# Editing a nanobody against a Pseudomonas DUF6630 protein

The surface this nanobody covers on its target, a DUF6630 domain-containing protein from Pseudomonas, is formed mainly by two helical stretches and their neighboring loops. One stretch is rich in acidic side chains, while the other mixes hydrophobic, polar and charged ones.

Target sequence: MNPIDPLSFQRIITAHGNVEGAAYFDAEESLVHDVFADRIVFQTNYLDYRSYEVDLAEGSVRVRKTRLDNYSRGHKAQVIDDDMDDEDWAELGSLWQRLSHDLDTQEQGPQPDLAETLADLFDCLFDEARAQALIQNIPVPTGQWDWAWTQVESALTEANQLAGFEWKEWSSYGVDAVNALAPLRQLGIEIPAPERKAIDAINRANDWERALLQYFNAQLEAHDLKLLAIGTHFDEYQAFACLPMNGLGLINALEIMGRLGIVYKY

Starting nanobody: EVQLVESGGGVVQPGGSLRLSCAASGFRISRFITYWYRQAAGIERELIATITVLGYLYYVDSVKGRFTISRDNSENTMYLQMNSLRAEDTGLYYCARPKHVWSDDSYWGQGTLVTVSS

Folding the sequences together gives this model.
């Protein structure tokens, strides 16, 4: 049983995480855990150096357990993925309870300025007139974990800059959906349907999701556009945004998205 | 109203140091990527240092190891520490942040002059 509540997890990483990993000293175990802006890495005292990497995926807390493939200290062993068992879930629960309690009592409540941060993101994503209109209408945050994404999804959809399709349908319906987006239509861009050999090669790739994004982005690059998978998590049905490949401006927008709990892949 | 105001420029001998400041208003410096450009006479502005929202640092090769970008979020101010200054570092130094993804423009300060002369 995953013991970690998604809202509590989001609150902790928002309030205490950073890019370099904020160190949390677990005095009970004499261990240091790292709190990043987007994940927490818990260490353990097991001889196989197992650890739990925890992040948000698909509206829920995802746990990746790793260990060394050789328990011997001093050997150069490979890190491998492993399955969670009942003892692992119990251990993770204890680690999480101590960390979250200690960090919560240290801080006087999670106070992310979600509305102000969303306004900053709208200033990054849209021209001044559209951004001002969106900012004036930002509703009061409801406390729902996906509140910020809901606003961003609506804004990108209204601008016809967001498509949705299943990853598996990328080479047919997905191509049509991307070609229908305003940035492509306004420039007269048409991404061709891929040949069967390309479809098969991409679908068999080790990181096939990035490979299919590269199929689009290899053709969009010449037009200073980029297609991103975007949302609160990655799921079978996915939202895809088309944005300018504007170096520093895009980096700025993507980093603010991260502070709002919005993930992206490209 | 977004504003950026540079200060700290001056005249310095080669090998000397200066610290530039960029005071921001109308936005939180911790929430936007910010950067320094320099412009020598007759040359287009050159991006020299960047600090991102998450704190990643980027430098052009000609200043790497000599210049350090930083910020103080409580003072809403970005800095450029310039050490081992050279004659070719002479120019007008601007701080800036991007506007939006559909624009090639930035919000710019007025600039502060750095002169490195023997």
């Amino acid at each position: 049983m995953n013991p970690i509540d998604p809202l509590s997890f989001q609150r902790i990483i928002t309030a205490h995480g950073n890019v370099e990993g904020a160190a949390y000293f677990d005095a009970e175990e004499s261990l240091v855990h790292d709190v990043f802006a987007d994940r927490i890495v818990f260490q353990t005292n097991y001889l196989d150096y197992r650890s739990y990497e925890v992040d948000l995926a698909e509206g829920s807390v995802r746990v990746r357990k790793t260990r060394l493939d050789n328990y011997s200290r001093g050997h150069k062993a490979q890190v491998i993925d492993d399955d969670m068992d009942d003892e692992d879930w119990a251990e993770l629960g204890s680690l999480w309870q101590r960390l979250s309690h200690d960090l919560d009592t240290q801080e006087q409540g999670p106070q992310p300025d979600l509305a102000e941060t969303l306004a900053d993101l709208f200033d990054c994503l849209f021209d001044e007139a559209r951004a001002q209109a969106l900012i004036q209408n930002i509703p009061v945050p409801t406390g729902q974990w996906d509140w910020a994404w809901t606003q961003v999804e609506s804004a990108l959809t209204e601008a016809n800059q967001l498509a949705g399709f299943e990853w598996k349908e990328w080479s047919s319906y997905g191509v049509d959906a991307v070609n229908a987006l305003a940035p492509l239509r306004q420039l007269g861009i048409e991404i061709p349907a891929p040949e069967r050999k390309a479809i098969d090669a991409i679908n068999r790739a080790n990181d096939w999701e990035r490979a299919l994004l590269q199929y689009f982005n290899a053709q969009l690059e010449a037009h200073d556009l980029k297609l991103l998978a975007i949302g609160t998590h990655f799921d079978e049905y996915q939202a895809f945004a088309c944005l300018p490949m504007n170096g520093l401006g895009l980096i700025n927008a993507l980093e603010i998205m991260g502070r709002l709990g919005i993930v992206y892949k490209y | 109203e977004v504003q950026l105001v540079e200060s700290g420029g001056g005249v310095v001998q080669p090998g000397g140091s200066l610290r530039l400041s960029c005071a921001a208003s109308g936005f939180r410096i911790s929430r936007f990527i910010t950067y320094w450009y320099r412009q020598a006479a007759g040359i287009e502005r050159e991006l020299i240092a960047t600090i991102t929202v998450l704190g990643y640092l980027y430098y052009v090769d000609s200043v790497k190891g000599r210049f350090t970008i930083s910020r103080d979020n409580s003072e809403n101010t970005m800095y450029l520490q310039m050490n081992s200054l050279r004659a070719e570092d002479t120019g007008l130094y601007y701080c800036a942040r991007p506007k939006h993804v559909w624009s090639d423009d930035s919000y710019w300060g007025q600039g502060t002059l750095v002169t490195v002369s023997s």

Residues are numbered sequentially along each chain, not by an antibody scheme. The structures and binding effects described here, however plausible, are computed rather than measured. Each candidate adds an edit to the incumbent, the best design so far, and is compared with it.

## T52K

T52K on the binder: predicted binding is down against the incumbent. In CDR2, Thr52 rests against the target's Glu255 and hydrogen-bonds to it. Lysine might seem a natural partner for that acid, but the candidate yields no reliable model of the complex. The long side chain may not fit where the short one does. The starting design stays.

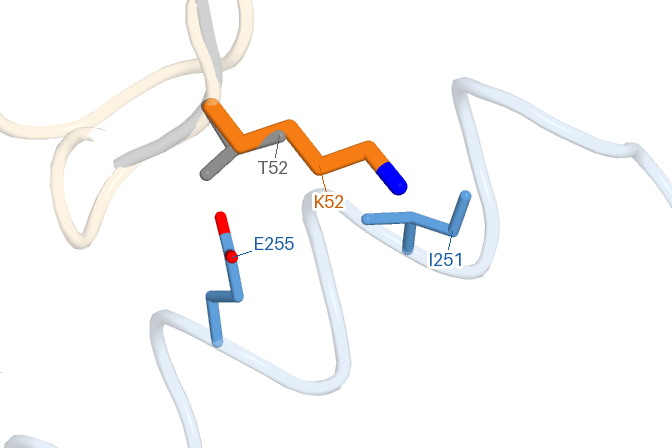
T52K overlaid on the earlier design's pose, with the old side chain in gray, the new one in orange, and target residues Ile251 and Glu255 in blue. These views use one predicted model apiece and draw its polar contacts as dashes; the text follows the consensus of the predictions, so the two can differ.

## Y56G

Predicted binding by the Y56G variant surpasses that of the incumbent. Tyr56 in CDR2 only grazes the target's Glu255, and glycine makes no lasting contact. Elsewhere, the binder's Trp102 gains contact with target Leu243. Removing a bulky, little-used ring may let the binder settle differently. Y56G is carried forward.

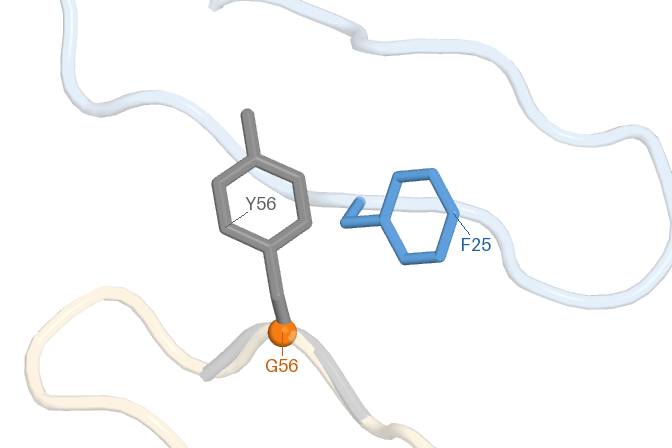
Y56G and target Phe25, with the earlier binder overlaid on the new pose.

## V53A

Carrying V53A, the modelled complex appears as stable as the incumbent's. Val53 in CDR2 leans on target Glu255 and Arg259, and its backbone hydrogen-bonds to Glu255. Alanine gives up the packing but keeps the bond, suggesting that the backbone matters more here than the side chain. Valine stays.

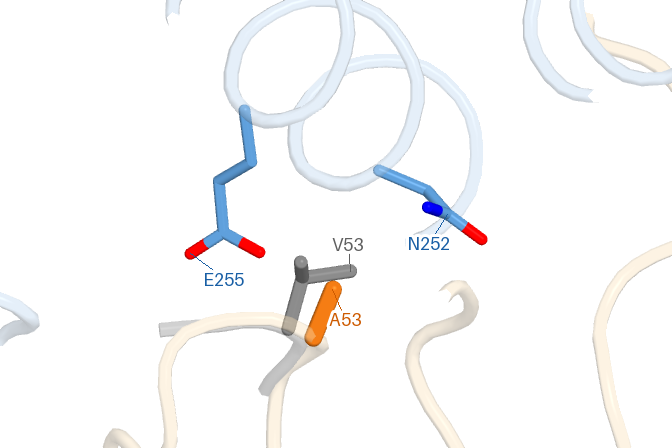
V53A with target Asn252 and Glu255, the earlier binder overlaid on the new pose.

## T52S

Computed affinity following T52S turns out essentially unchanged. Serine preserves the hydrogen bond to target Glu255 without threonine's packing, while the binder's Thr50 picks up contact with target Leu248. Taken with the lysine result, this suggests that a small hydroxyl-bearing residue suits the position. The incumbent keeps threonine.

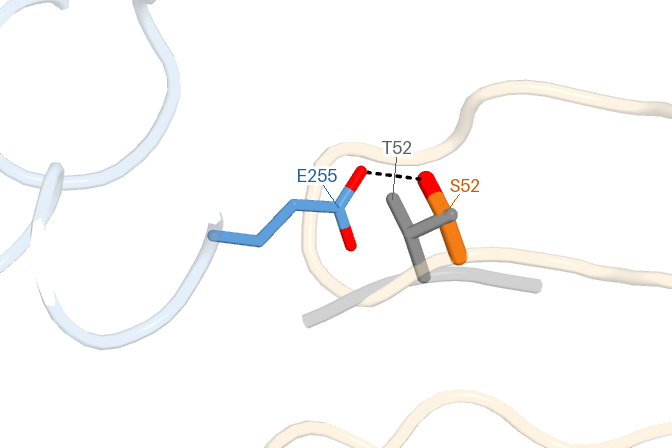
T52S beside target Glu255.

## V101I

According to the prediction, V101I makes the binder no better or worse at holding the target. Val101 in CDR3 uses its backbone to hydrogen-bond with target Cys124 and Asn246, and it nestles against Leu125 and Pro244. Isoleucine retains all this and adds packing with target Cys124, Leu243 and Gly249. Extra contact brings no evident benefit, and valine remains.

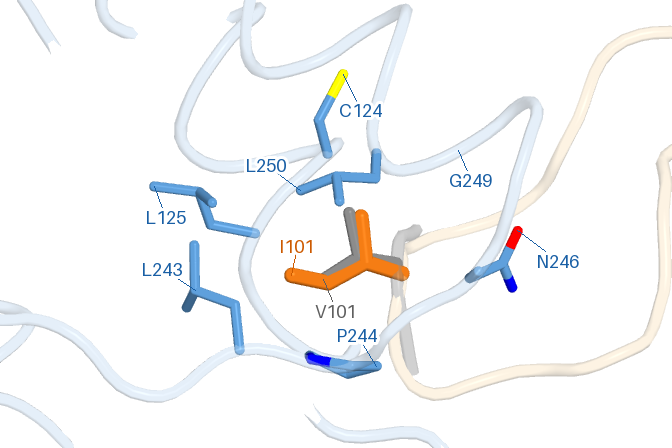
V101I among target Cys124, Leu125, Leu243, Pro244, Asn246 and Gly249.

## D104P

D104P is predicted to make the nanobody a tighter binder than the incumbent. Asp104 in CDR3 merely brushes target Asn246, and proline has no persistent partner, although the binder's Leu47 now meets target Leu248. The local contacts do not explain the gain. Proline restricts backbone motion, so it may steady the loop in a useful shape. D104P joins Y56G in the incumbent.

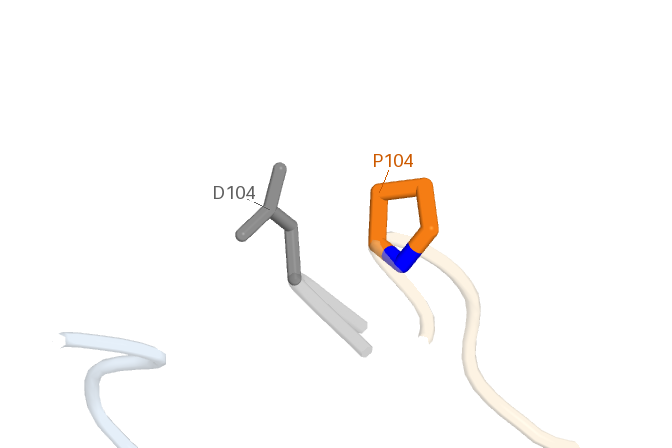
D104P, with no target residue near enough to be drawn.

## Y35K

Y35K on the binder: predicted binding is sharply down. Tyr35 in CDR1 lies against target Leu248, and with lysine the binder cannot be placed with confidence. An aromatic ring covers a leucine well, whereas a charge there would probably be costly to shield from water. Tyrosine is retained.

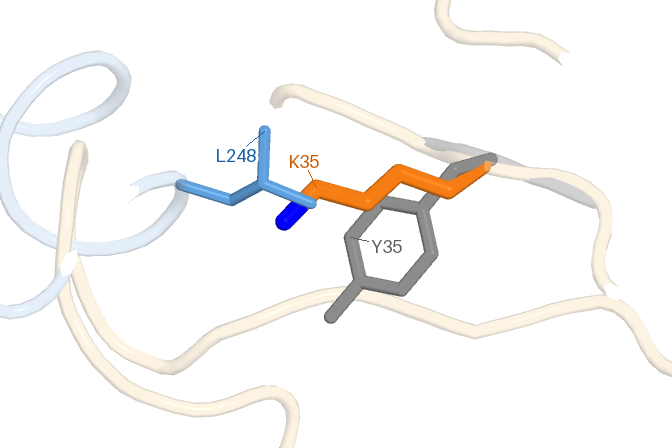
Y35K and target Leu248, with the variant overlaid on the earlier design's pose.

## H100S

Modelled binding by the H100S variant trails that of the incumbent. His100 in CDR3 spans target Cys124, Phe126 and Asp127, but serine reaches only Cys124. The binder's Trp102 also trades contact with target Leu225 and Leu243 for Phe126. The histidine ring seems both to cover this patch and to help position the tryptophan, and it stays.

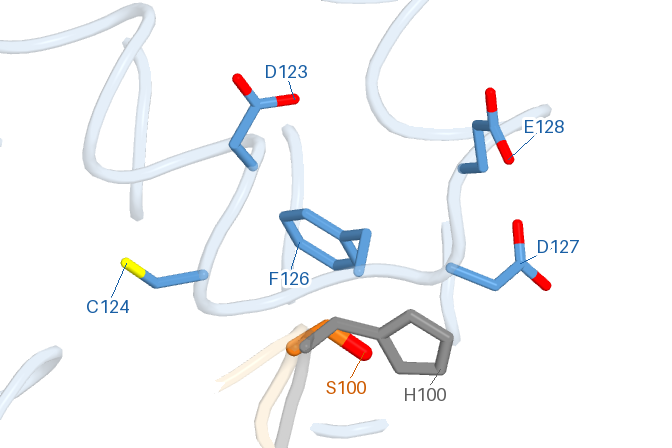
H100S near target Asp123, Cys124, Phe126, Asp127 and Glu128.

## W102L

Carrying W102L, the predicted complex appears far less stable than the incumbent's. Trp102 in CDR3 hydrogen-bonds to the backbone of target Leu125 and fits among Gln161, Pro183, Leu225, Leu243 and Pro244. The leucine candidate has no dependable binding arrangement. Leucine lacks both the broad indole ring and its hydrogen-bond donor, so hydrophobicity alone seems insufficient. The edit is dropped.

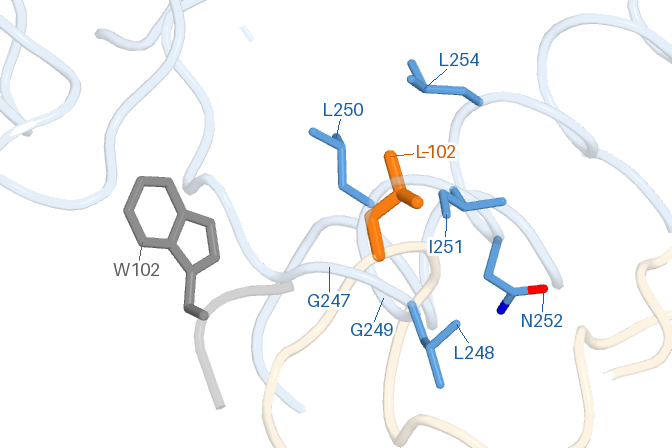
W102L overlaid on the earlier design's pose, with target residues including Leu248, Gly249, Leu250 and Asn252.

## V53E

Predicted affinity following V53E turns out lower. In the current incumbent, the backbone of Val53 hydrogen-bonds to target Glu255 and Arg259. Glutamate keeps the first bond, presses against both residues and forms a salt bridge with Arg259, but it also brings its negative charge close to Glu255.

Other contacts shift: the binder's Arg28 gains a salt bridge to target Glu116, for example, while its Leu54 and Pro98 lose touch with target Arg259 and Asn252, respectively. Repulsion and rearrangement may outweigh the new attractions. Valine stays.

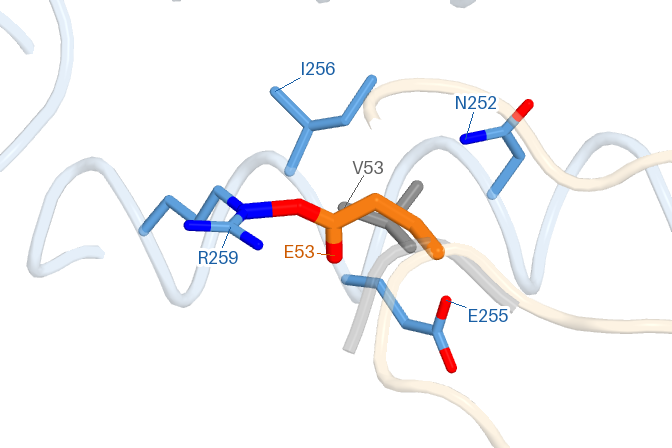
V53E with target Asn252, Glu255, Ile256 and Arg259.

## S103R

According to the prediction, S103R makes the binder much worse at holding the target. Ser103 in CDR3 hydrogen-bonds through its backbone to target Asn246. Arginine could in principle do the same, yet no trustworthy complex emerges. Its bulk or charge may disturb the way the loop sits. Serine is kept.

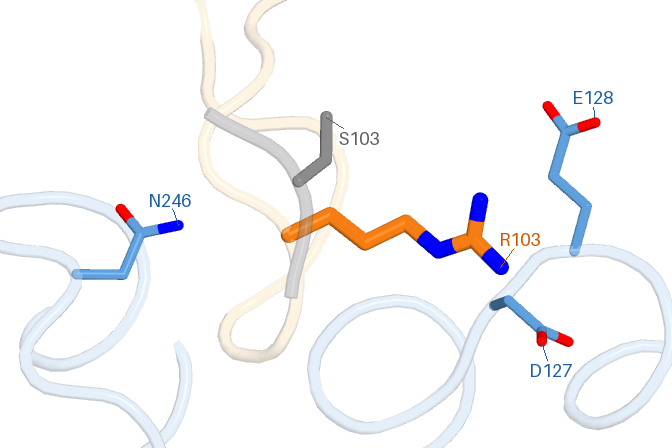
S103R overlaid on the earlier design's pose, near target Asp127, Glu128 and Asn246.

## P98A

P98A is expected to make the nanobody a far looser binder than the incumbent. Pro98 in CDR3 sits against target Gly249 and Asn252, whereas alanine touches Leu248. The binder's Ile33 and Leu47 lose that leucine, and its Thr52 loses the hydrogen bond to target Glu255. A new salt bridge from binder Arg97 to target Asp123 does not compensate. Such scattered changes suggest that proline helps seat the whole interface, and it remains.

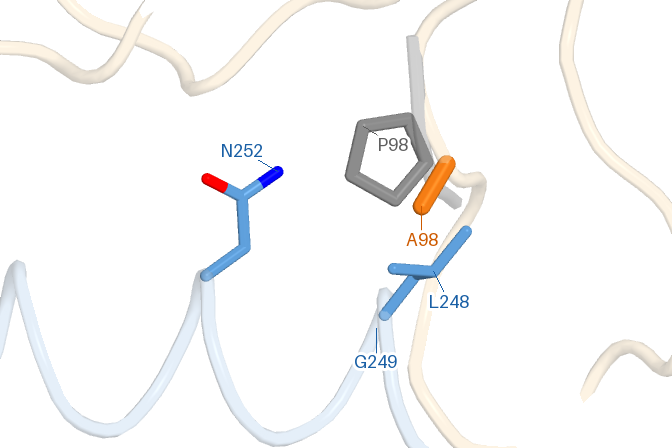
P98A with target Leu248, Gly249 and Asn252, the earlier binder overlaid on the new pose.

## T50W

T50W on the binder: computed binding is down. Thr50 in CDR2 hardly reaches target Leu248, while tryptophan makes fuller contact. However, the binder's Leu54 loses its backbone hydrogen bond to target Glu255 and picks up contact with Phe25. The large ring may nudge CDR2 out of position. The incumbent is unchanged.

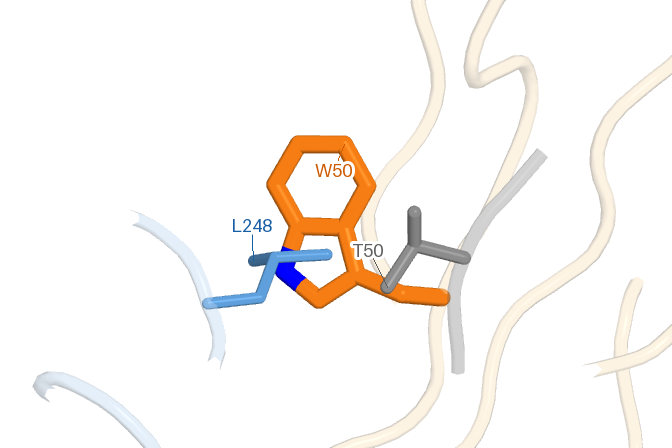
T50W beside target Leu248.

## R31S

Predicted binding by the R31S variant exceeds that of the incumbent. Arg31 in CDR1 forms salt bridges with target Glu116 and Asp120. Serine stays against Asp120, now hydrogen-bonding to it, and its backbone bonds to target Asn252. Meanwhile, the binder's Arg28 gains a salt bridge to Asp120, lies along Glu116 and bonds to that residue's backbone.

The smaller residue may let CDR1 sit closer while Arg28 serves the acidic patch. This apparently outweighs losses elsewhere, including the bond from binder Leu54 to target Glu255. R31S is carried forward.

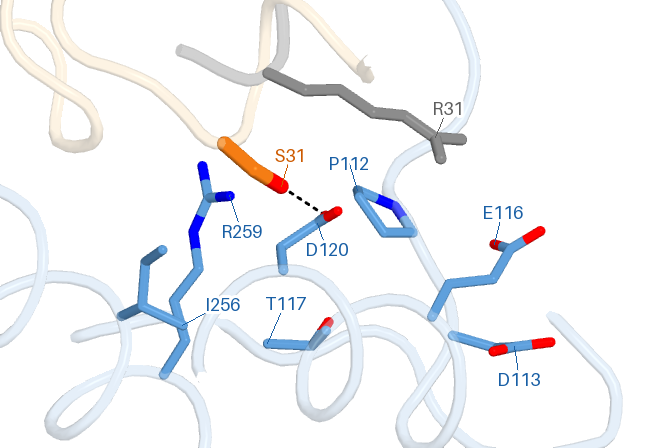
R31S with target residues including Pro112, Glu116, Thr117 and Asp120.

## Y107F

Carrying Y107F, the modelled complex appears about as stable as the incumbent's. Tyr107 in CDR3 hydrogen-bonds to target Glu128, which phenylalanine, lacking the hydroxyl, only skims. The bond seems to add little, perhaps because water can replace it. Tyrosine stays.

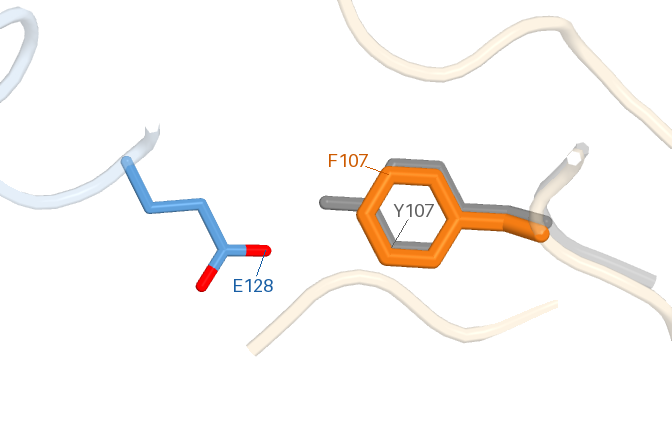
Y107F beside target Glu128.

## P98L

Predicted affinity following P98L turns out much lower. Pro98 now contacts target Leu248 and Gly249, and leucine keeps only Leu248. Since both a smaller and a larger side chain fare poorly, proline's ring shape and backbone constraint probably matter more than size. The edit is not kept.

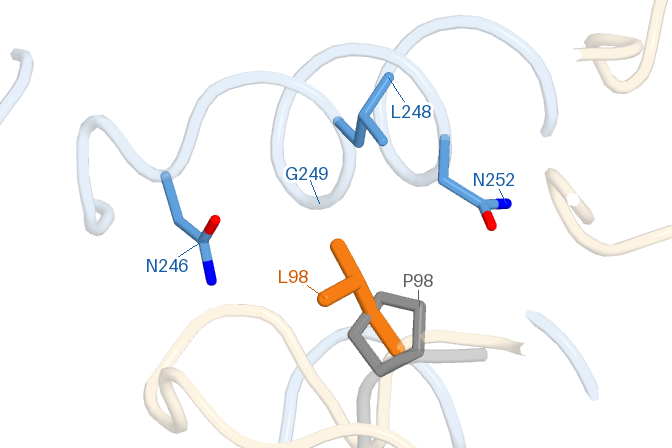
P98L near target Asn246, Leu248, Gly249 and Asn252.

## The design with R31S, Y56G and D104P

The best design overall carries these three edits and is predicted to bind far better than the start, with a confidently modelled interface.

Final sequence: EVQLVESGGGVVQPGGSLRLSCAASGFRISSFITYWYRQAAGIERELIATITVLGGLYYVDSVKGRFTISRDNSENTMYLQMNSLRAEDTGLYYCARPKHVWSPDSYWGQGTLVTVSS

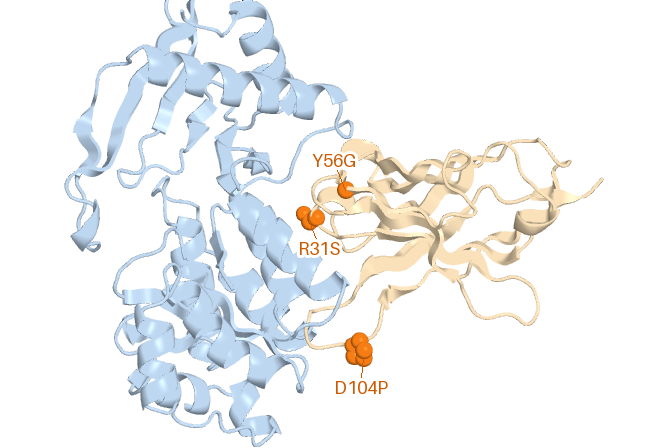
The whole final complex, with the target in pale blue, the binder in pale orange, and side chains that differ from the start as orange spheres.

## What the predictions favor for this target

In the binder's CDR3, the predictions favor proline at 98, histidine at 100, tryptophan at 102 and serine over arginine at 103. Either valine or isoleucine serves at 101, and proline is preferred to aspartate at 104.

In CDR1, they favor tyrosine at 35 against target Leu248 and serine at 31, with Arg28 facing the target's acids. In CDR2, they favor a small hydroxyl residue at 52 for target Glu255, a small uncharged residue at 53, and glycine over tyrosine at 56.

The edits to avoid, by these predictions, are those that put long or charged side chains at binder positions 35, 52, 53 or 103, add a bulky ring at 50, or remove the rings at 98, 100 or 102. An opposite charge nearby or an extra contact is not enough by itself to improve predicted binding.